Client: The target is a Bacillus bifunctional adenosylcobinamide kinase/adenosylcobinamide-phosphate guanylyltransferase, possibly just one domain: MHFVTGGCFNGKGQWVKSFYQFTEENCIWVSAYKGEKLLDSTGFLNHDAIVLVGIELWLRKWSMVNPHHARERWKNYLHSLLEWEKSNHNRKAVVIASDITKGIVPASKEDRNWRDAAGWVYQETVAKSERTDLIMYGLNKRIK

The starting nanobody, numbered sequentially along its chain, is: EVQLVESGGGLVQAGGSLRLSCVASGITRGMLFMAWYRQPPGNERDWVATIAMGHILYADSVKGRFTVSRDNAKNTLYLQMNSLEPEDTATYYCWDFDDGIWGQGTLVTVSS

Computed backbone of the complex, before any changes:
Amino acid sequence: MHFVTGGCFNGKGQWVKSFYQFTEENCIWVSAYKGEKLLDSTGFLNHDAIVLVGIELWLRKWSMVNPHHARERWKNYLHSLLEWEKSNHNRKAVVIASDITKGIVPASKEDRNWRDAAGWVYQETVAKSERTDLIMYGLNKRIK
Amino acid sequence: EVQLVESGGGLVQAGGSLRLSCVASGITRGMLFMAWYRQPPGNERDWVATIAMGHILYADSVKGRFTVSRDNAKNTLYLQMNSLEPEDTATYYCWDFDDGIWGQGTLVTVSS
């Protein structure tokens, strides 16, 4: 799995499009910013490439009450996604996330829960990735 | 109870402009993560724009013509629509990510 992170508006999605030669027929982009729902494991089977955009927004929703719930839910989802990817050599998963931990000190419990969940999830996602890139000003830096 | 109320829809000629409003009441966490969607007649809801953490993302079909803004003091989200075309005809909805709720919608009709 390829994890792509960096600040908001740093061109992460465009960089991924330029880096890969995915076809529209066999690649699906699922964006939390568009209110799209994550595919389940049966939905994976129709695609050779899956690109998840804005996982921080799904984490926001899941962490509202309990950040550990968001961590566990993502762990289980990522496991299913990785099983799908490794079962066929032609499959590729790409996970795109904005770094929400920089800049502003959280003011609410919900913002703290979200930051905590993102911190755990991003660390665990890096650990499970084969490649991680940090996007800064439209430029990549491979960090794993 | 959280409620979202859209307004400002109406009939406009192609090339015209409208400003939509979405007033939120009963929101407990503010309007940090909001979106605009539209549903053309007989079609599914399409994403228009999202505001998240002070950043605004637009669908390619509206980029450069539509502008989202927010007035936190009034709990109001705005959609400024310029250079309207008949394909922009739809019921426009606002969406609150944190509470997972829709407004009732406001109809925009663009005549040629």

What does the site look like?

Consultant: The target offers helical residues Y33, K34, L57, R60, K61, M64 and W114, plus loop residues C8, F9 and I104. The binder's CDR2 lies around C8, F9 and Y33, its framework meets K34, and CDR1 and CDR3 converge on L57 and R60. Every structure and binding outcome here is predicted, not measured.

Client: What happens to binding when the binder carries G54E+L57Q?

Consultant: It probably improves, making this candidate the incumbent. In CDR2, Q57 keeps leucine's contact with target Y33 but gives up F9, and position 54 has no consistent partner before or after. Binder M53 newly reaches target I104. These contacts don't clearly explain the gain.

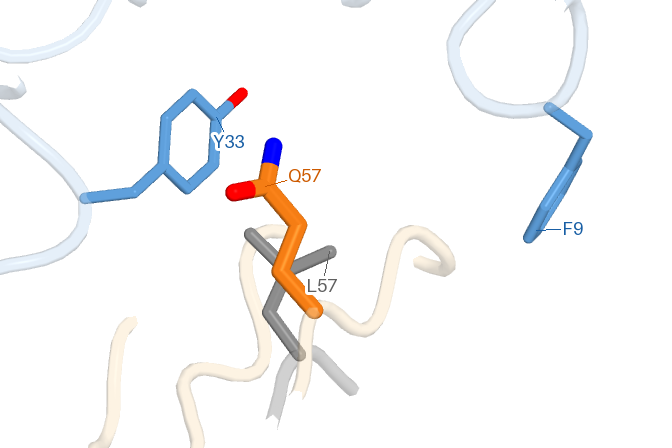
L57Q beside target F9 and Y33, with the old side chain gray, the new one orange and target residues blue. Here and below, any dashes link polar atoms that lie close in one sampled model; only those that persist from model to model count as bonds in the text.

Client: Could M53L+H55E boost binding?

Consultant: Yes, it likely does, and both CDR2 substitutions carry forward. L53 retains methionine's contacts with target I104 and W114 and adds I100, a nonpolar patch suited to leucine. E55 touches target C8, as histidine does, and also Y33, which framework W47 now meets too. Broader packing may explain the gain, though neither substitution is isolated.

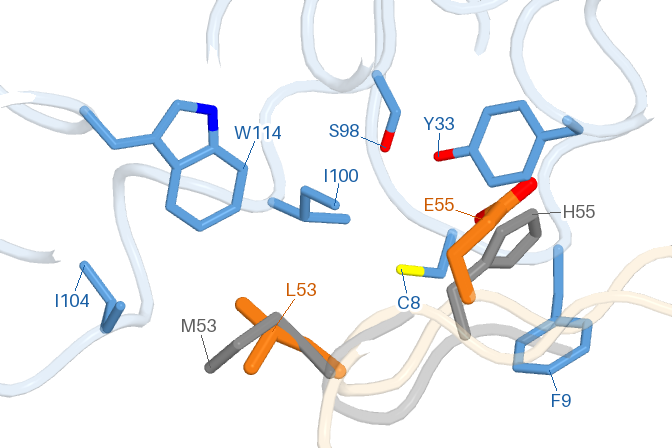
M53L and H55E among target C8, Y33, I100, I104 and W114.

Client: Could F33Y+D98E weaken the interaction?

Consultant: Yes, it likely weakens it greatly, and no reliable complex emerges. In the incumbent, F33 of CDR1 rests against target L57, R60 and W114, while D98 of CDR3 forms a salt bridge with R60 and touches M64. Both replacements are larger, so crowding around R60 is one possibility.

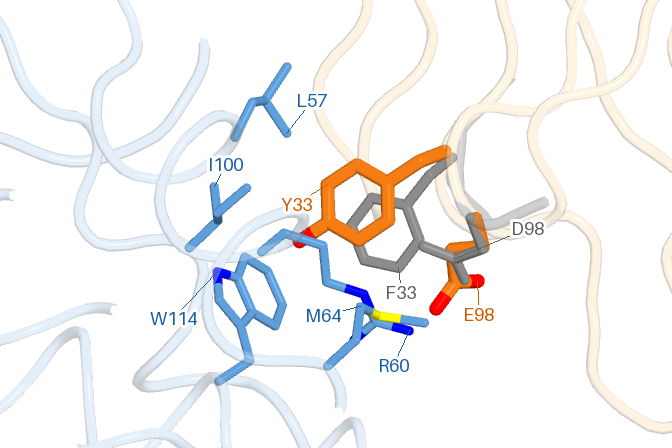
F33Y and D98E laid onto the incumbent's pose, near target L57, R60, M64 and W114.

Client: How would Q57V+D98I change engagement with the target?

Consultant: It is predicted to weaken sharply, leaving the binder's position uncertain. Isoleucine cannot reproduce D98's charge pairing with target R60, and valine shortens the side chain lying against target Y33. Either could contribute.

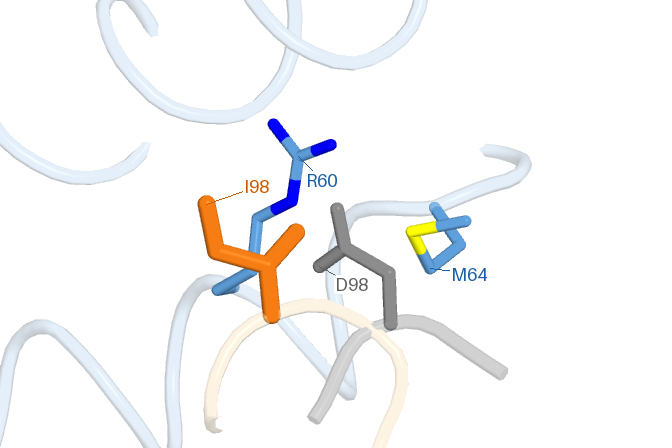
D98I beside target R60 and M64.

Client: In the model, does R29H+E55Q tighten or loosen the complex?

Consultant: It loosens it drastically, with no dependable docking. Binder R29 in CDR1 sits near the equally positive target R60, so histidine might be expected to ease repulsion. Glutamine keeps E55's shape beside target C8 and Y33 but drops its charge. The contacts leave this loss unexplained.

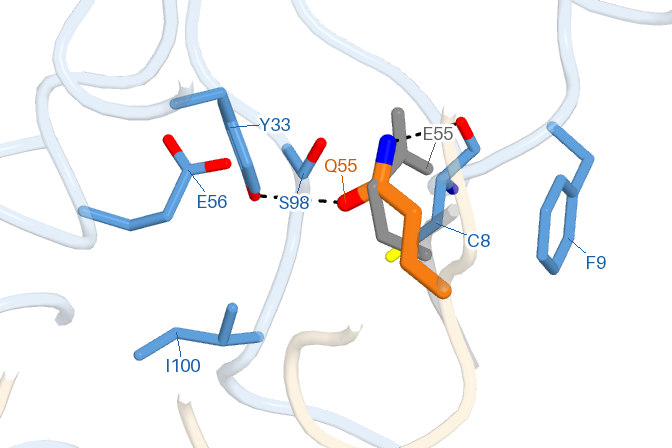
E55Q near target C8, F9 and Y33.

Client: Is binding diminished in the F97L+D98E variant?

Consultant: Yes, predicted binding falls steeply. In CDR3, L97 trades phenylalanine's packing against target L57 for a backbone hydrogen bond to K61. E98 still pairs with target R60 but loses M64. Binder W47 also leaves target Y33, and L53 leaves I100. Keeping the salt bridge seems insufficient when so much packing goes.

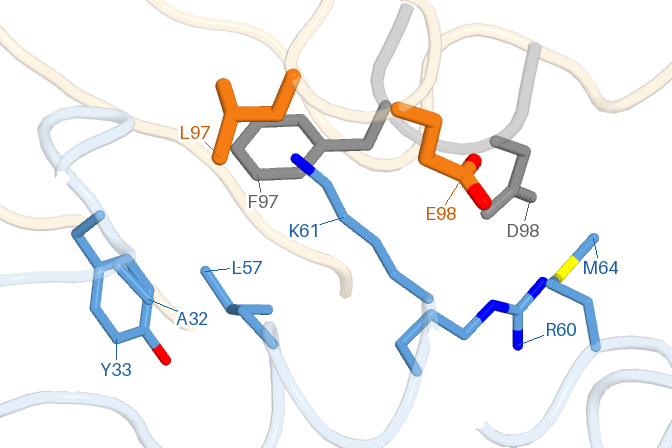
F97L and D98E near target L57, R60, K61 and M64.

Client: What happens with L53N+E55S+I56L+Q57E?

Consultant: Binding probably deteriorates badly, and the model cannot settle on a placement. Asparagine puts a polar amide where L53 meets target I100, I104 and W114. The other substitutions alter CDR2 residues touching target C8, F9 and Y33, so the cause cannot be pinned to one position.

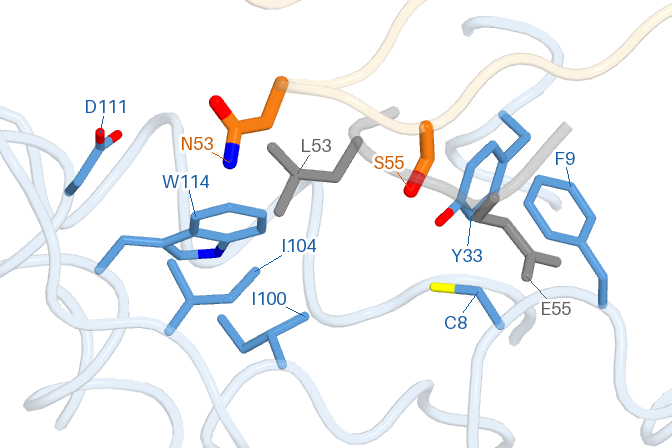
L53N and E55S near target C8, Y33, I100, I104 and W114.

Client: Could F33Y+L53W+F97Y+D98Q boost binding?

Consultant: No, it likely reduces it severely, with no trustworthy arrangement. Three hydrophobic side chains grow, two facing target W114 and two facing target L57, with position 33 meeting both. Glutamine also removes the charge opposite target R60. Excess bulk and the lost ion pair are both plausible causes.

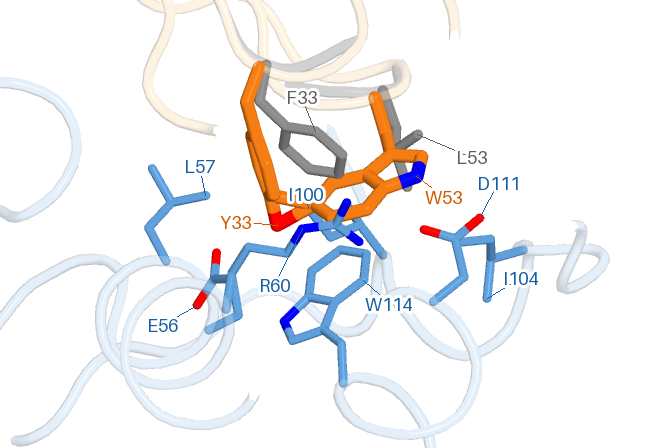
F33Y and L53W laid onto the incumbent's pose, near target L57, R60, I104 and W114.

Client: Could E54D+E55S+I56R+D98S weaken the interaction?

Consultant: Yes, a large loss is expected, and the binding geometry is unresolved. In the incumbent, E54 and E55 both touch target C8, and I56 lies against F9. Shortening the first two and charging the third may undo that fit, while serine forfeits the salt bridge to target R60.

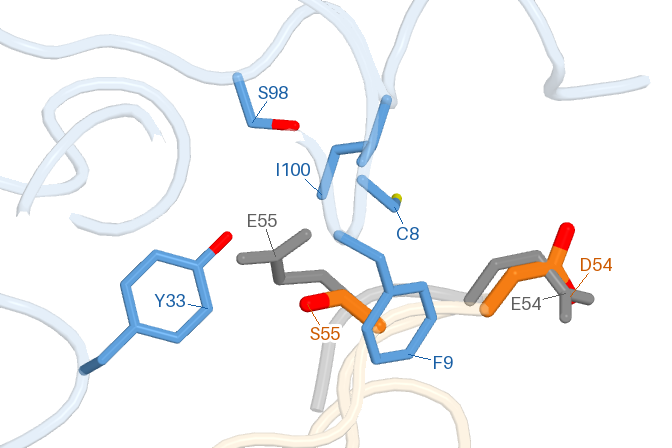
E54D and E55S laid onto the incumbent's pose, near target C8, F9 and Y33.

Client: How would T50N+A52D change engagement?

Consultant: It should weaken greatly, and no convincing complex forms. In CDR2, T50 both touches target Y33 and hydrogen-bonds to its backbone, while A52 just grazes target Y33, L57 and I100. Aspartate may be hard to accommodate among those largely nonpolar neighbours, and asparagine may misplace the hydrogen bond.

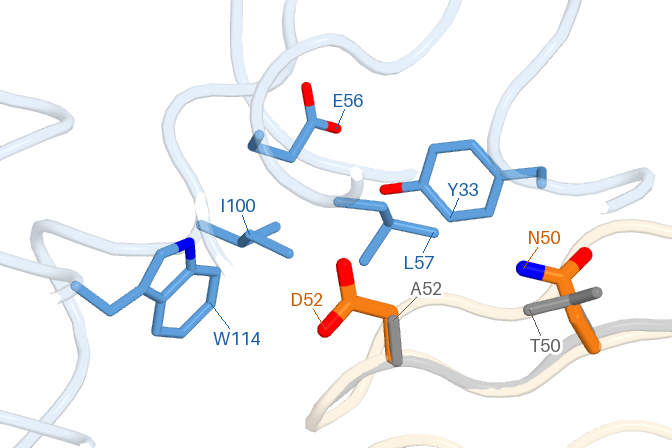
T50N and A52D laid onto the incumbent's pose, near target Y33, L57 and I100.

Client: Does T50V+L53V+E55R+D98E tighten or loosen the modelled complex?

Consultant: It loosens it markedly, beyond any reliable placement. Valine resembles T50 in shape but lacks a hydroxyl to offer the backbone of target Y33. The candidate also shortens L53's reach toward target W114, reverses the charge beside C8 and lengthens the acid facing R60. Their separate effects are unknown.

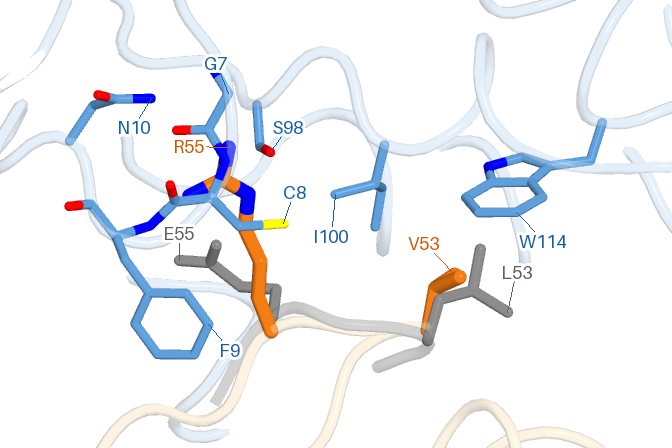
L53V and E55R laid onto the incumbent's pose, near target C8, F9, I100 and W114.

Client: Is binding diminished with F97Y+D98S?

Consultant: Yes, heavily in the prediction, which yields no credible docking. Tyrosine preserves the ring that meets target L57 and adds a hydroxyl, whereas serine removes the charge paired with R60. I suspect the latter, although the pair doesn't prove it.

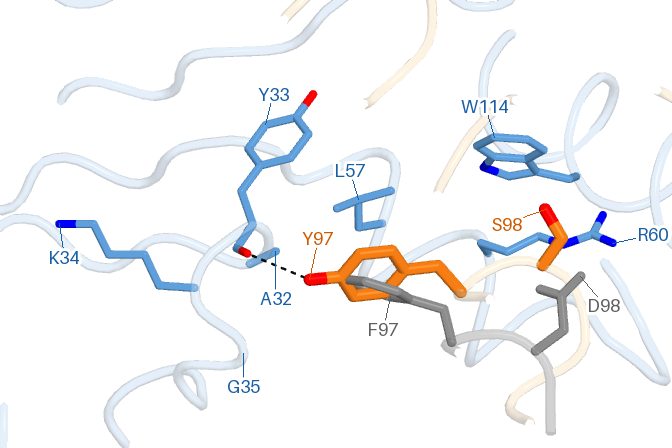
F97Y and D98S near target Y33, L57 and R60.

Client: What happens when the binder carries F33H+L53P?

Consultant: Binding probably deteriorates sharply, and the binder's orientation is unclear. Both positions normally touch target W114. Histidine makes one contact more polar, while proline shrinks the other and constrains the CDR2 backbone, so the hydrophobic fit may suffer on both sides.

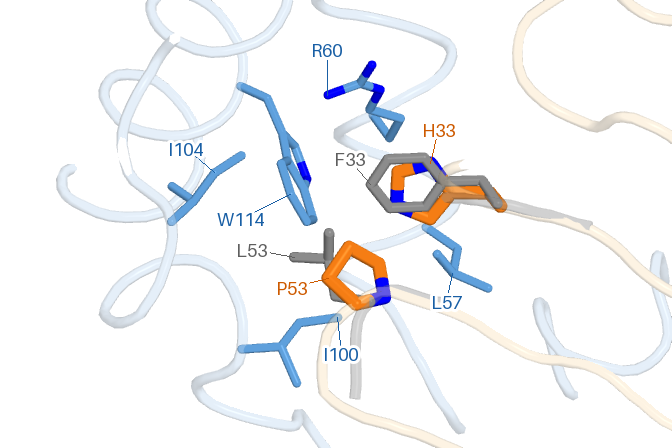
F33H and L53P laid onto the incumbent's pose, near target L57, R60, I104 and W114.

Client: Could T50D+Q57H boost binding?

Consultant: No, it likely reduces it greatly, with no well-defined complex. Both original residues lie against target Y33. Aspartate, unlike threonine, normally cannot donate a side-chain hydrogen bond, which may matter beside that backbone. Histidine's contribution is unclear.

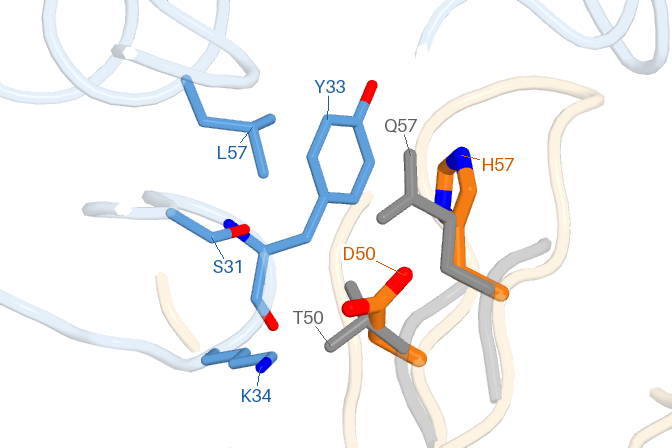
T50D and Q57H laid onto the incumbent's pose, near target S31, Y33 and K34.

Client: Could L32D+F33L+F97Y+G100D weaken the interaction?

Consultant: Unlikely; it should strengthen it, and this candidate becomes the incumbent. Binder L33 keeps target R60 and W114 but releases L57. Where phenylalanine meets only target L57, Y97 lies along L57, R60 and K61, hydrogen-bonds to the backbone of L57 and uses its own backbone to bond with K61. Binder D100 brushes K61, and position 32 remains without a steady partner. Elsewhere, E55 gains a hydrogen bond to target F9's backbone, while L53 loses target I100.

Since F97Y also appears in two much poorer candidates, context seems to matter. Retaining D98 may help, or the smaller L33 may make room for tyrosine.

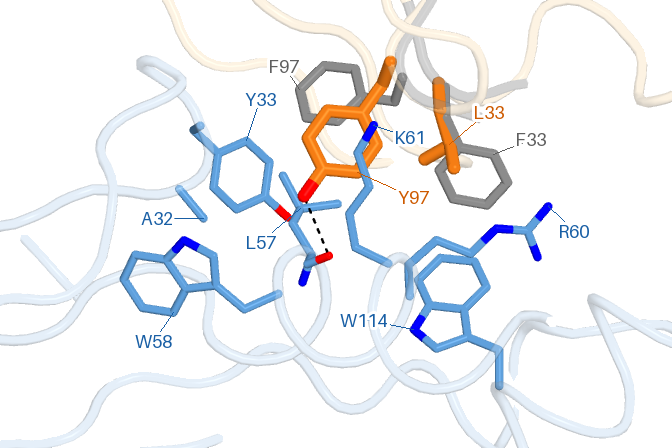
F33L and F97Y among target L57, R60, K61 and W114.

Client: How would E54I+Q57I+Y97W+D100E change engagement?

Consultant: It is predicted to weaken greatly. The isoleucines preserve contacts with target C8 and Y33. W97 still touches target L57 and K61, but loses R60 and both of tyrosine's hydrogen bonds, bonding instead to A32's backbone. E100 gains a salt bridge with target K61. E55 exchanges its bond to target F9 for a salt bridge with K12 and a hydrogen bond to S98. The new ion pairs apparently cannot offset what is lost, perhaps tyrosine's fit.

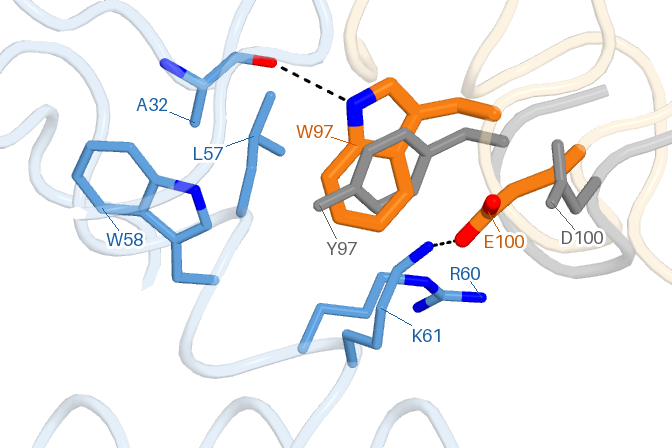
Y97W and D100E near target A32, L57, R60 and K61.

Client: In the model, does L33D+E54Y tighten or loosen the complex?

Consultant: It loosens it severely, and no placement is dependable. Aspartate might pair with target R60, but it removes leucine's nonpolar surface against W114. Tyrosine adds bulk where E54 touches target C8. Either could be responsible.

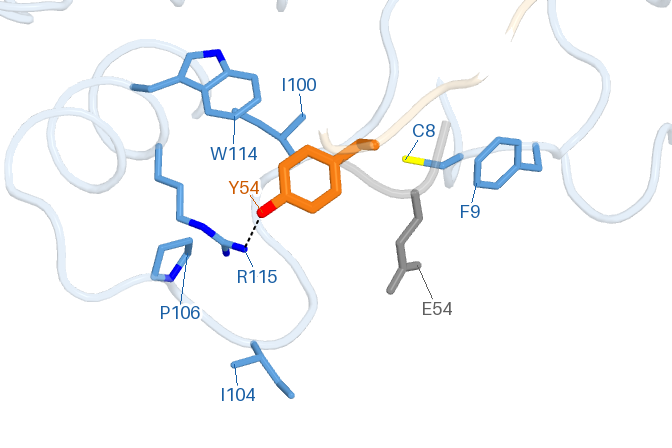
E54Y near target C8, F9, I104 and W114.

Client: Which design comes out best overall?

Consultant: The one carrying L32D+F33L+M53L+G54E+H55E+L57Q+F97Y+G100D. Its predicted binding is far better than the starting design's, and its interface is confidently modelled.

Its sequence is: EVQLVESGGGLVQAGGSLRLSCVASGITRGMDLMAWYRQPPGNERDWVATIALEEIQYADSVKGRFTVSRDNAKNTLYLQMNSLEPEDTATYYCWDYDDDIWGQGTLVTVSS

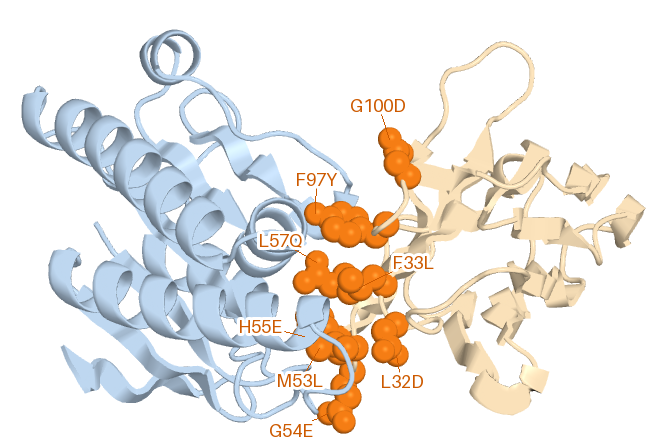
The final complex, with the target pale blue, the binder pale orange and side chains differing from the start as orange spheres.

Client: What does this target want from a binder?

Consultant: The predictions favor medium-sized hydrophobic side chains at binder positions 33 and 53 against target W114. Along the target's L57–M64 stretch, they favor tyrosine at 97 for packing and hydrogen bonding, beside aspartate at 98 for the R60 salt bridge. Every candidate replacing D98 fares far worse, even with glutamate, though none changes it alone.

Around target Y33 and K34, they favor framework aromatics Y37 and W47, a hydrogen-bonding T50, a small A52 and Q57. At target C8 and F9, they favor glutamates at 54 and 55 with a nonpolar I56.

Since substitutions always come in groups, the cautions are inferences: avoid polar or oversized residues facing W114, avoid aspartate at 50 or 52, and don't trade close packing and bonds to the target's backbone for extra salt bridges.